# Designing a minibinder for a MazG catalytic core protein

Our target is a bacterial protein annotated as containing a putative catalytic core domain of the NTP pyrophosphohydrolase MazG. The site combines an N-terminal loop, a neighbouring helix with hydrophobic side chains, and a largely helical stretch rich in acidic residues.

Target sequence: MARIEYNKLIRDRVKEKIEGAGDTCEVRIVTDPLELAEELRKKIVEEAGELASAEGREDFLSEYADLMVVLDALTKMMELTEADIKVAIEENLTKKGVYNSKHFLVWAESKN

We start from this three-helix, 75-residue minibinder: QRHYPGISPENLEKLRAHFVHAYLKLGSITFEDLKKIAAYYGDLSYRDLKPIYKDGLRAARAARRELARREAAQQ

In silico complex, binder last:
């Protein structure tokens, strides 16, 4: 029997899935908002890594949804509304554009 | 099947089964999670764990898709 020390935030239904499969687990509740925010930030990195390796439509959509759930949870803790996010995205696109030019920066040389 | 010097073929199969089992319950398994799981099955270098992780994710995602198809067919 292998006990794995995951030490990470899990989705609401994961505990029941573990126990329903005949496994055991120890789960604690994260009550400190600062700790919860930190764990959600770590989860962003985890889900983004999995999305980056998704190869087909179904897997990409699944991983995309996983990342969006984390971002939604964290932005809600920060009291950011959908409107706040929309405005930020629109301003960002105006300043930076997207990737339509397909530029690959090989090098840049700084003056001074 | 690929072969790795730090793990028997039997244990490599057990490792993959464990990875898939954990993925289906947790929804995600990081490379760091894999390192912890793999320690129960062999002594694998970082270089060898990389392709094992990639293959494991593919297998786990295929299993997730198959499970979803079976559940939909039973609705």
């Amino acid at each position: 029997m292998a006990r794995i020390e995951y030490n990470k935030l899990i989705r609401d239904r994961v505990k029941e899935k573990i126990e329903g499969a005949g496994d055991t687990c120890e789960v604690r509740i994260v009550t400190d908002p600062l700790e919860l925010a930190e764990e959600l930030r770590k989860k962003i990195v985890e889900e983004a890594g999995e999305l980056a390796s998704a190869e087909g439509r179904e897997d990409f959509l699944s991983e995309y949804a996983d990342l969006m759930v984390v971002l939604d949870a964290l932005t809600k803790m920060m009291e950011l509304t959908e409107a706040d996010i929309k405005v930020a995205i629109e301003e960002n696109l105006t300043k930076k554009g997207v990737y339509n030019s397909k530029h690959f920066l090989v090098w840049a040389e700084s003056k001074n | 099947q690929r072969h790795y010097p730090g793990i028997s073929p039997e244990n490599l199969e057990k490792l993959r089964a464990h990875f898939v089992h954990a993925y289906l319950k947790l929804g995600s398994i990081t490379f760091e999670d894999l390192k912890k799981i793999a320690a129960y099955y062999g002594d694998l270098s970082y270089r060898d764990l990389k392709p094992i992780y990639k293959d494991g994710l593919r297998a786990a995602r295929a299993a997730r898709r198959e499970l979803a198809r079976r559940e939909a067919a039973q609705q």

All structures and binding effects are model predictions, and experiments might tell a different story. Each variant is made from, and compared with, the best design so far, which we call the parent sequence.

## Helix 3 and the acidic surface

We begin with H21Y, R61H and R65H, a variant that is less likely to bind, by the model. On binder helix 1, Y21 keeps the hydrogen bond to target D23 and adds contact with A21. On helix 3, R61 had a salt bridge to target E63, and R65 to E58 and D59. The histidines offer hydrogen bonds instead. Histidine is mostly neutral, so lost charge is a plausible cause, though we cannot separate the three replacements.

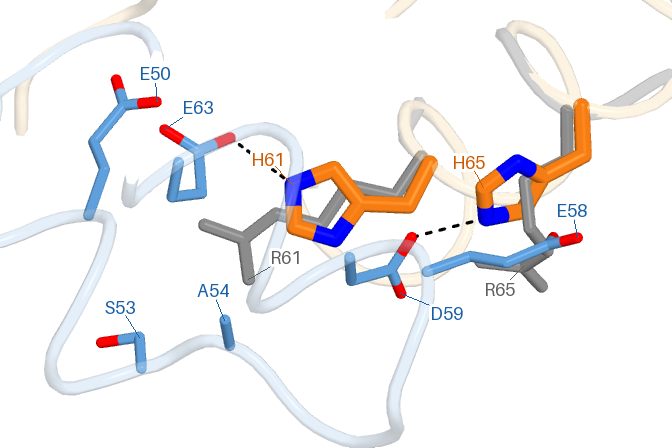
R61H and R65H near target E58, D59 and E63, with old side chains gray, new ones orange and target residues blue. Throughout, dashed lines are the polar contacts of just the one model drawn; the description keeps to bonds found in a majority of the models.

## Helix 2 and the target's N-terminal loop

With A39P, the predicted likelihood of binding is about the same. Neither side chain at this helix 2 position keeps steady contact with the target. Binder K36 gains a hydrogen bond to the backbone of target Y6, while binder H21 loses its bond to target D23. We keep alanine.

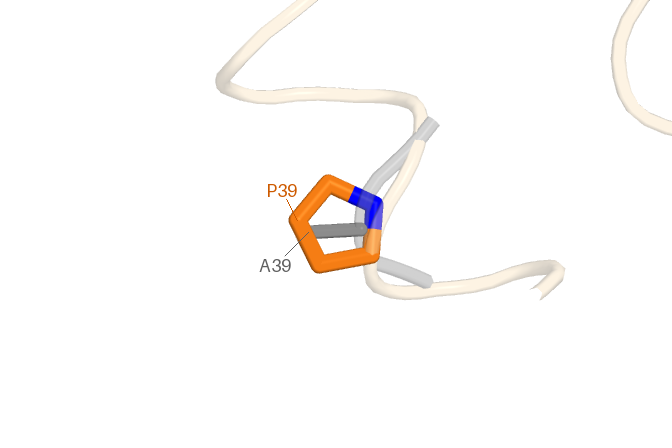
A39P, with no target residue close enough to be drawn.

D33E makes the design more likely to bind, by the model. The aspartate on helix 2 already rested against target Y6 and formed a salt bridge with K8. Glutamate, one methylene longer, preserves these and also lies against K8, although it remains near the like charge of target E46. The extra reach may give a closer fit. Elsewhere, binder Y23 and S28 gain contacts with target E50, while binder I29 and R64 lose hydrogen bonds to target E50 and S62, respectively. This variant becomes the parent sequence.

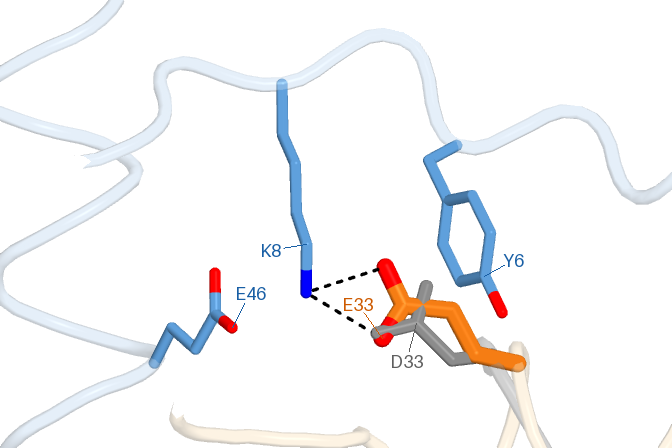
D33E beside target Y6, K8 and E46.

## The C-terminal half of helix 3

A68S leaves the design about as likely to bind in the model. Neither alanine nor serine engages the target steadily here, so the added hydroxyl apparently has little to offer. We leave it behind.

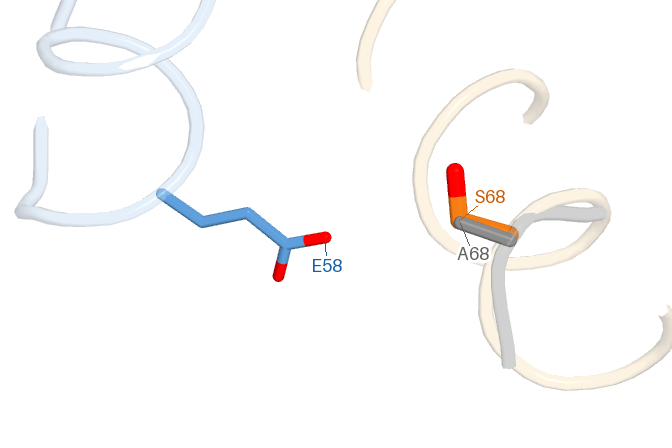
A68S with target E58.

For R64Y, the model finds binding less likely. The arginine formed salt bridges with target D59 and E63, whereas the neutral tyrosine finds no lasting partner. Binder H21 and Y23 also let go of target D23 and E50. This suggests that the acidic pair is better met by a flexible, positive side chain, and R64 stays.

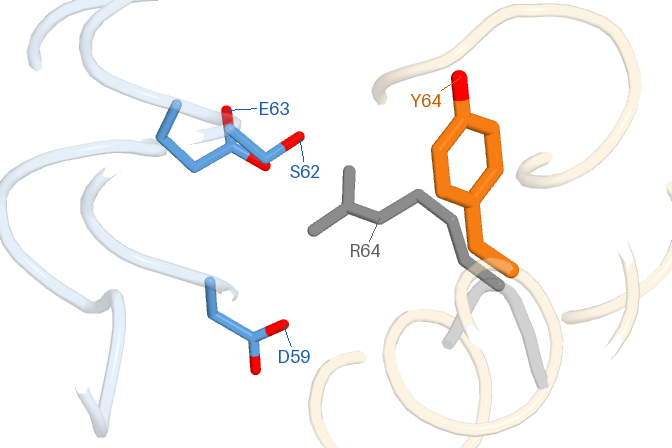
R64Y near target D59, S62 and E63.

Now take E33D, R61E and R64L together: the variant is far less likely to bind, by the model. Binder R61 had salt bridges to target E50 and E63 and hydrogen bonds to S53. Glutamate instead puts negative charge beside target D59 and E63. Binder L64 loses the arginine's salt bridges, and D33 gives up the close fit against target K8. Repulsion and lost attraction probably add up, though each replacement's share is unknown.

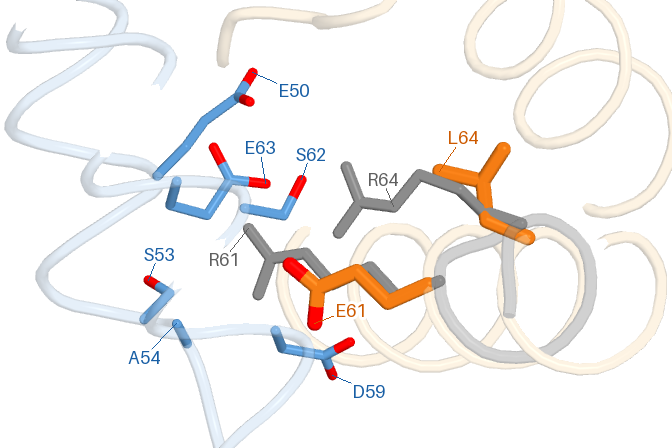
R61E and R64L with target E50, S53, D59 and E63.

## Around target I4, Y6 and K8

The combination of L26H, E33P and L57I makes predicted binding far less likely. In the parent sequence, L26 on helix 1 nestles among target Y6, V14 and I18, binder E33 pairs with target K8, and L57 on helix 3 only grazes target E50 and S53. The model cannot place this variant reliably, so we have no new contacts to read. A polar histidine may suit the hydrophobic patch poorly, and proline removes a charge and could distort helix 2.

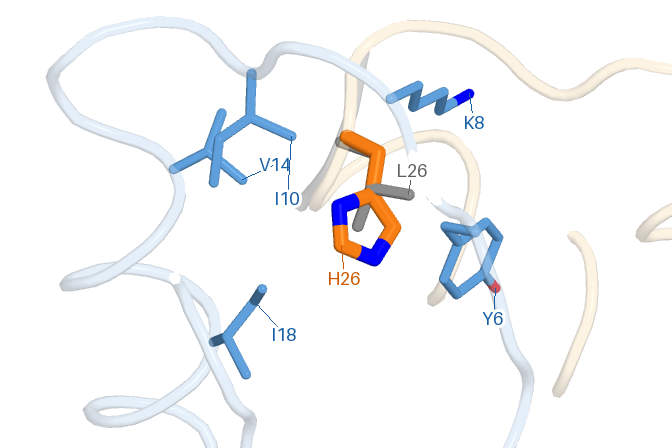
L26H, laid onto the parent sequence's pose, among target Y6, V14 and I18.

Y40F brings no real change in the modelled likelihood of binding. The ring on helix 2 still lies against target A2 and I4, but the hydrogen bond to the backbone of target R3 goes with the hydroxyl. That bond seems to matter little. We retain tyrosine.

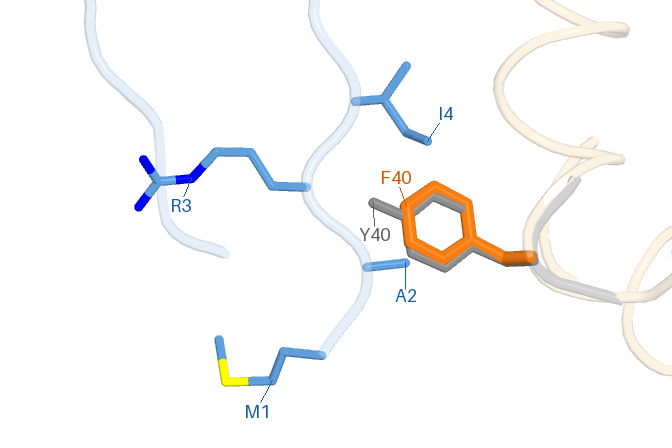
Y40F beside target M1, A2, R3 and I4.

With H18L, L26W and E33L, the design is far less likely to bind, by the model. Binder H18 had touched target I4, and its partners in this variant flanked target Y6. No dependable binding arrangement emerges. Tryptophan may be too bulky for the space L26 fills, and leucine at 33 cannot form a salt bridge with target K8, but neither explanation is tested alone.

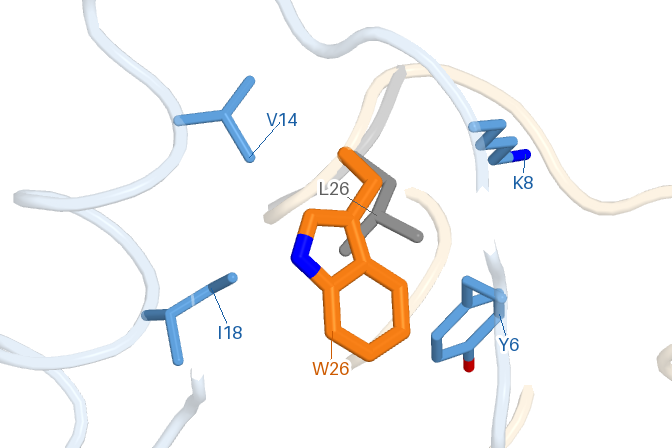
L26W, overlaid on the parent sequence's pose, with target Y6, K8, V14 and I18.

Next come E33L, K54H and R65H, and the model rates binding far less likely. Again, the binder's placement is uncertain. In the parent sequence, K54 merely brushes target E55, while binder E33 and R65 form salt bridges with target K8 and D59. Losing those charges could explain the result. This is the third variant to fare badly without an acid at 33, which is suggestive, although each carries other replacements.

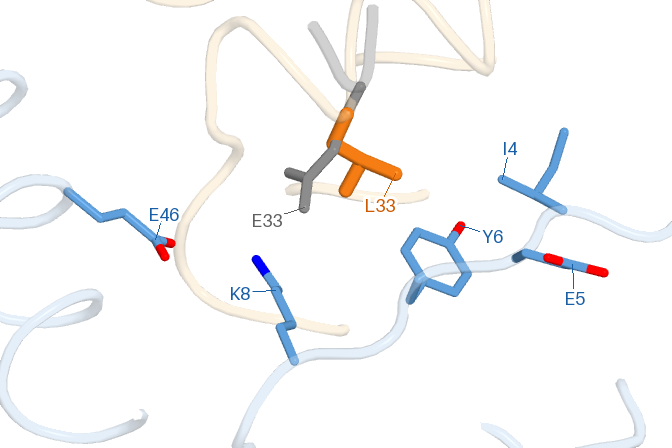
E33L with target I4, Y6, K8 and E46.

## Opposite target E55

R58N is about as likely to bind as the parent sequence, by the model. The arginine on helix 3 formed a salt bridge with E55 in a target loop, and the shorter, neutral asparagine makes no stable contact.

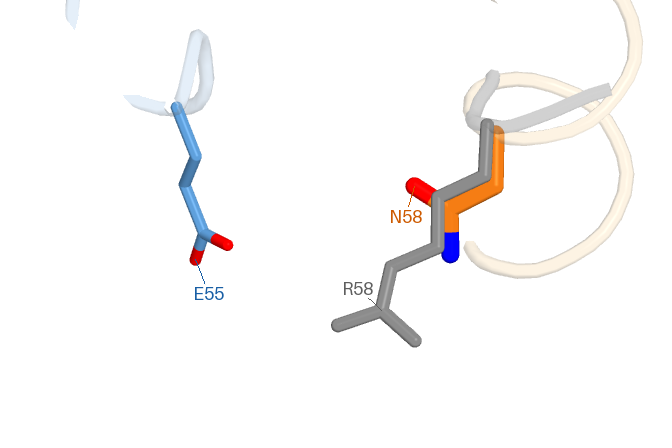
R58N near target E55.

R58I also leaves predicted binding essentially level. Isoleucine drops the same salt bridge, and binder H21 loses its hydrogen bond to target D23. Since polar and hydrophobic replacements are both tolerated, the bridge to target E55 probably contributes little. We carry neither forward.

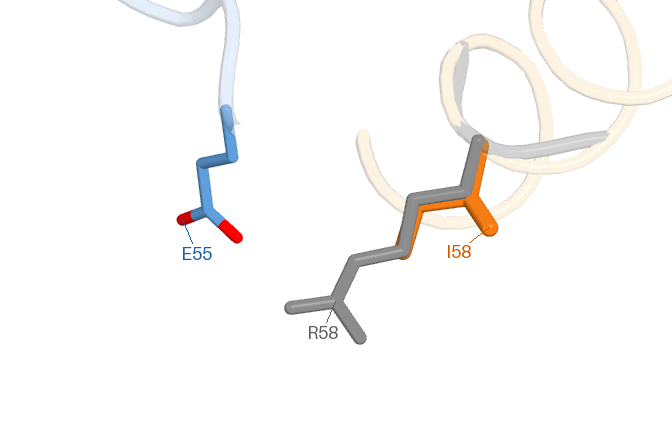
R58I near target E55.

## Helix 1 and the hydrophobic patch

Together, R2K, K25L and L57K give a variant that is more likely to bind, by the model. Binder position 2 has no steady target contact before or after. On helix 1, L25 gives up lysine's salt bridge to target D23, keeps contact with K17 and I18, and adds A21, a surface suited to a nonpolar side chain. Neighbouring L26 loses touch with target V14.

On helix 3, K57 turns a glancing contact into a salt bridge with target E50 and a hydrogen bond to S53. The gain could come from hydrophobic packing, the new charge pair, or both. All three replacements enter the parent sequence.

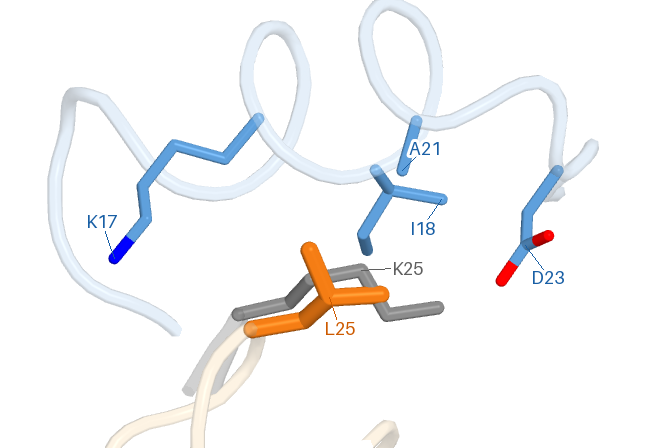
K25L with target K17, I18, A21 and D23.

After A22M, the computed likelihood of binding hardly moves. Methionine on helix 1 settles against target Y6, which alanine scarcely reached, but binder H18 loses contact with target I4. These changes may cancel, and we keep alanine.

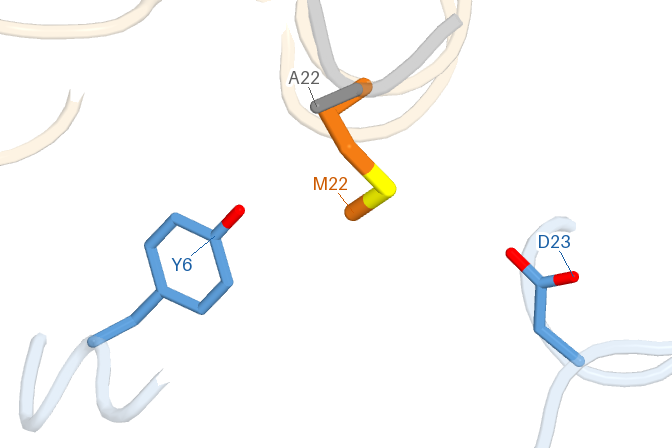
A22M near target Y6 and D23.

Y23H, L25E and L26W make the design far less likely to bind in the model. Binder Y23 had leaned on target E50 and hydrogen-bonded to it, while the two leucines covered target Y6, K17, I18 and A21. The predicted complex is too uncertain to show new contacts. Charge and bulk on this hydrophobic patch are plausible causes. Both variants containing L26W fare badly, though neither isolates it.

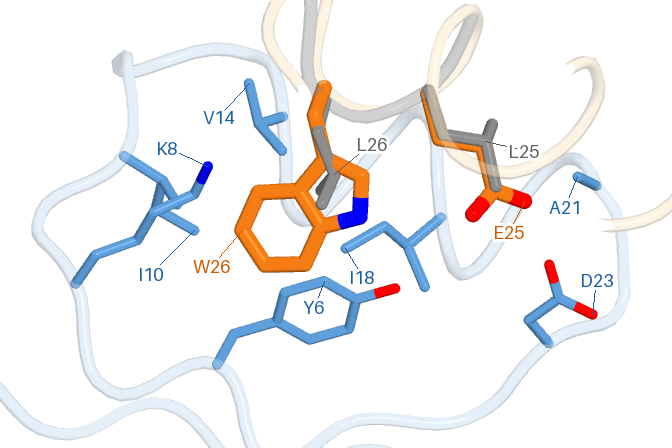
L26W and L25E, laid onto the parent sequence's pose, with target Y6, V14, I18, A21 and D23.

## Between target E50 and E63

R61E alone is far less likely to bind, by the model. The arginine on helix 3 formed salt bridges with target E50 and E63, and hydrogen bonds to S53 and the backbones of E50 and S53. Glutamate still touches target D59 but loses these polar interactions and faces like charges on E50, D59 and E63. Here we can assign the drop to one replacement, most plausibly through charge reversal.

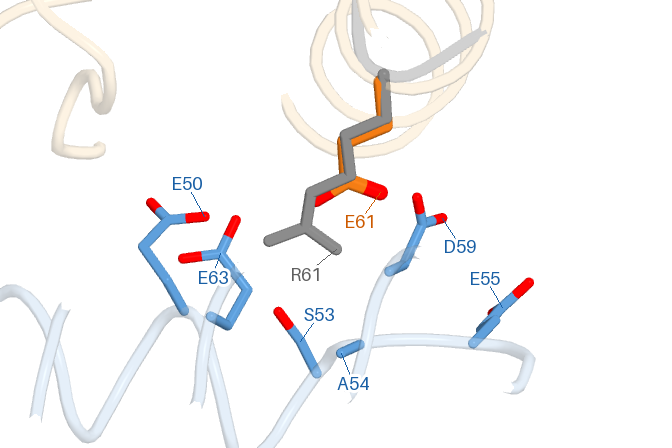
R61E among target E50, S53, D59 and E63.

## The whole interface

The best design carries R2K, K25L, D33E and L57K, and by the model it is far more likely to bind than our starting design.

Final sequence: QKHYPGISPENLEKLRAHFVHAYLLLGSITFEELKKIAAYYGDLSYRDLKPIYKDGKRAARAARRELARREAAQQ

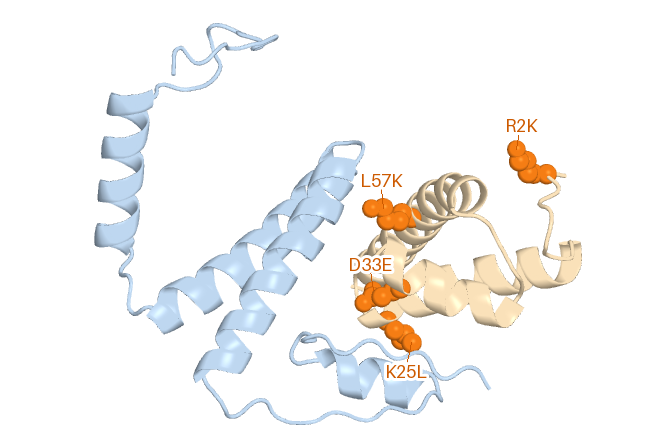
The final complex, with the target pale blue, the binder pale orange and side chains that differ from the start as orange spheres.

So what does this target want? The predictions favor long, positive side chains on binder helix 3, facing target E50, D59 and E63. The evidence is clearest for R61 and R64, while K57 and R65 have support only from combined replacements. On helix 2, they favor glutamate over aspartate at 33, reaching target Y6 and K8. On helix 1, they appear to favor medium-sized hydrophobic residues, L25 and L26, around target I18, again judging from combinations.

Binder positions 22, 39, 40, 58 and 68 tolerate the replacements tried, without gain. The predictions argue against an acid at 61 or tyrosine in place of R64 and, less certainly, against removing the acid at 33, putting an acid at 25, or placing a polar or bulky ring at 26.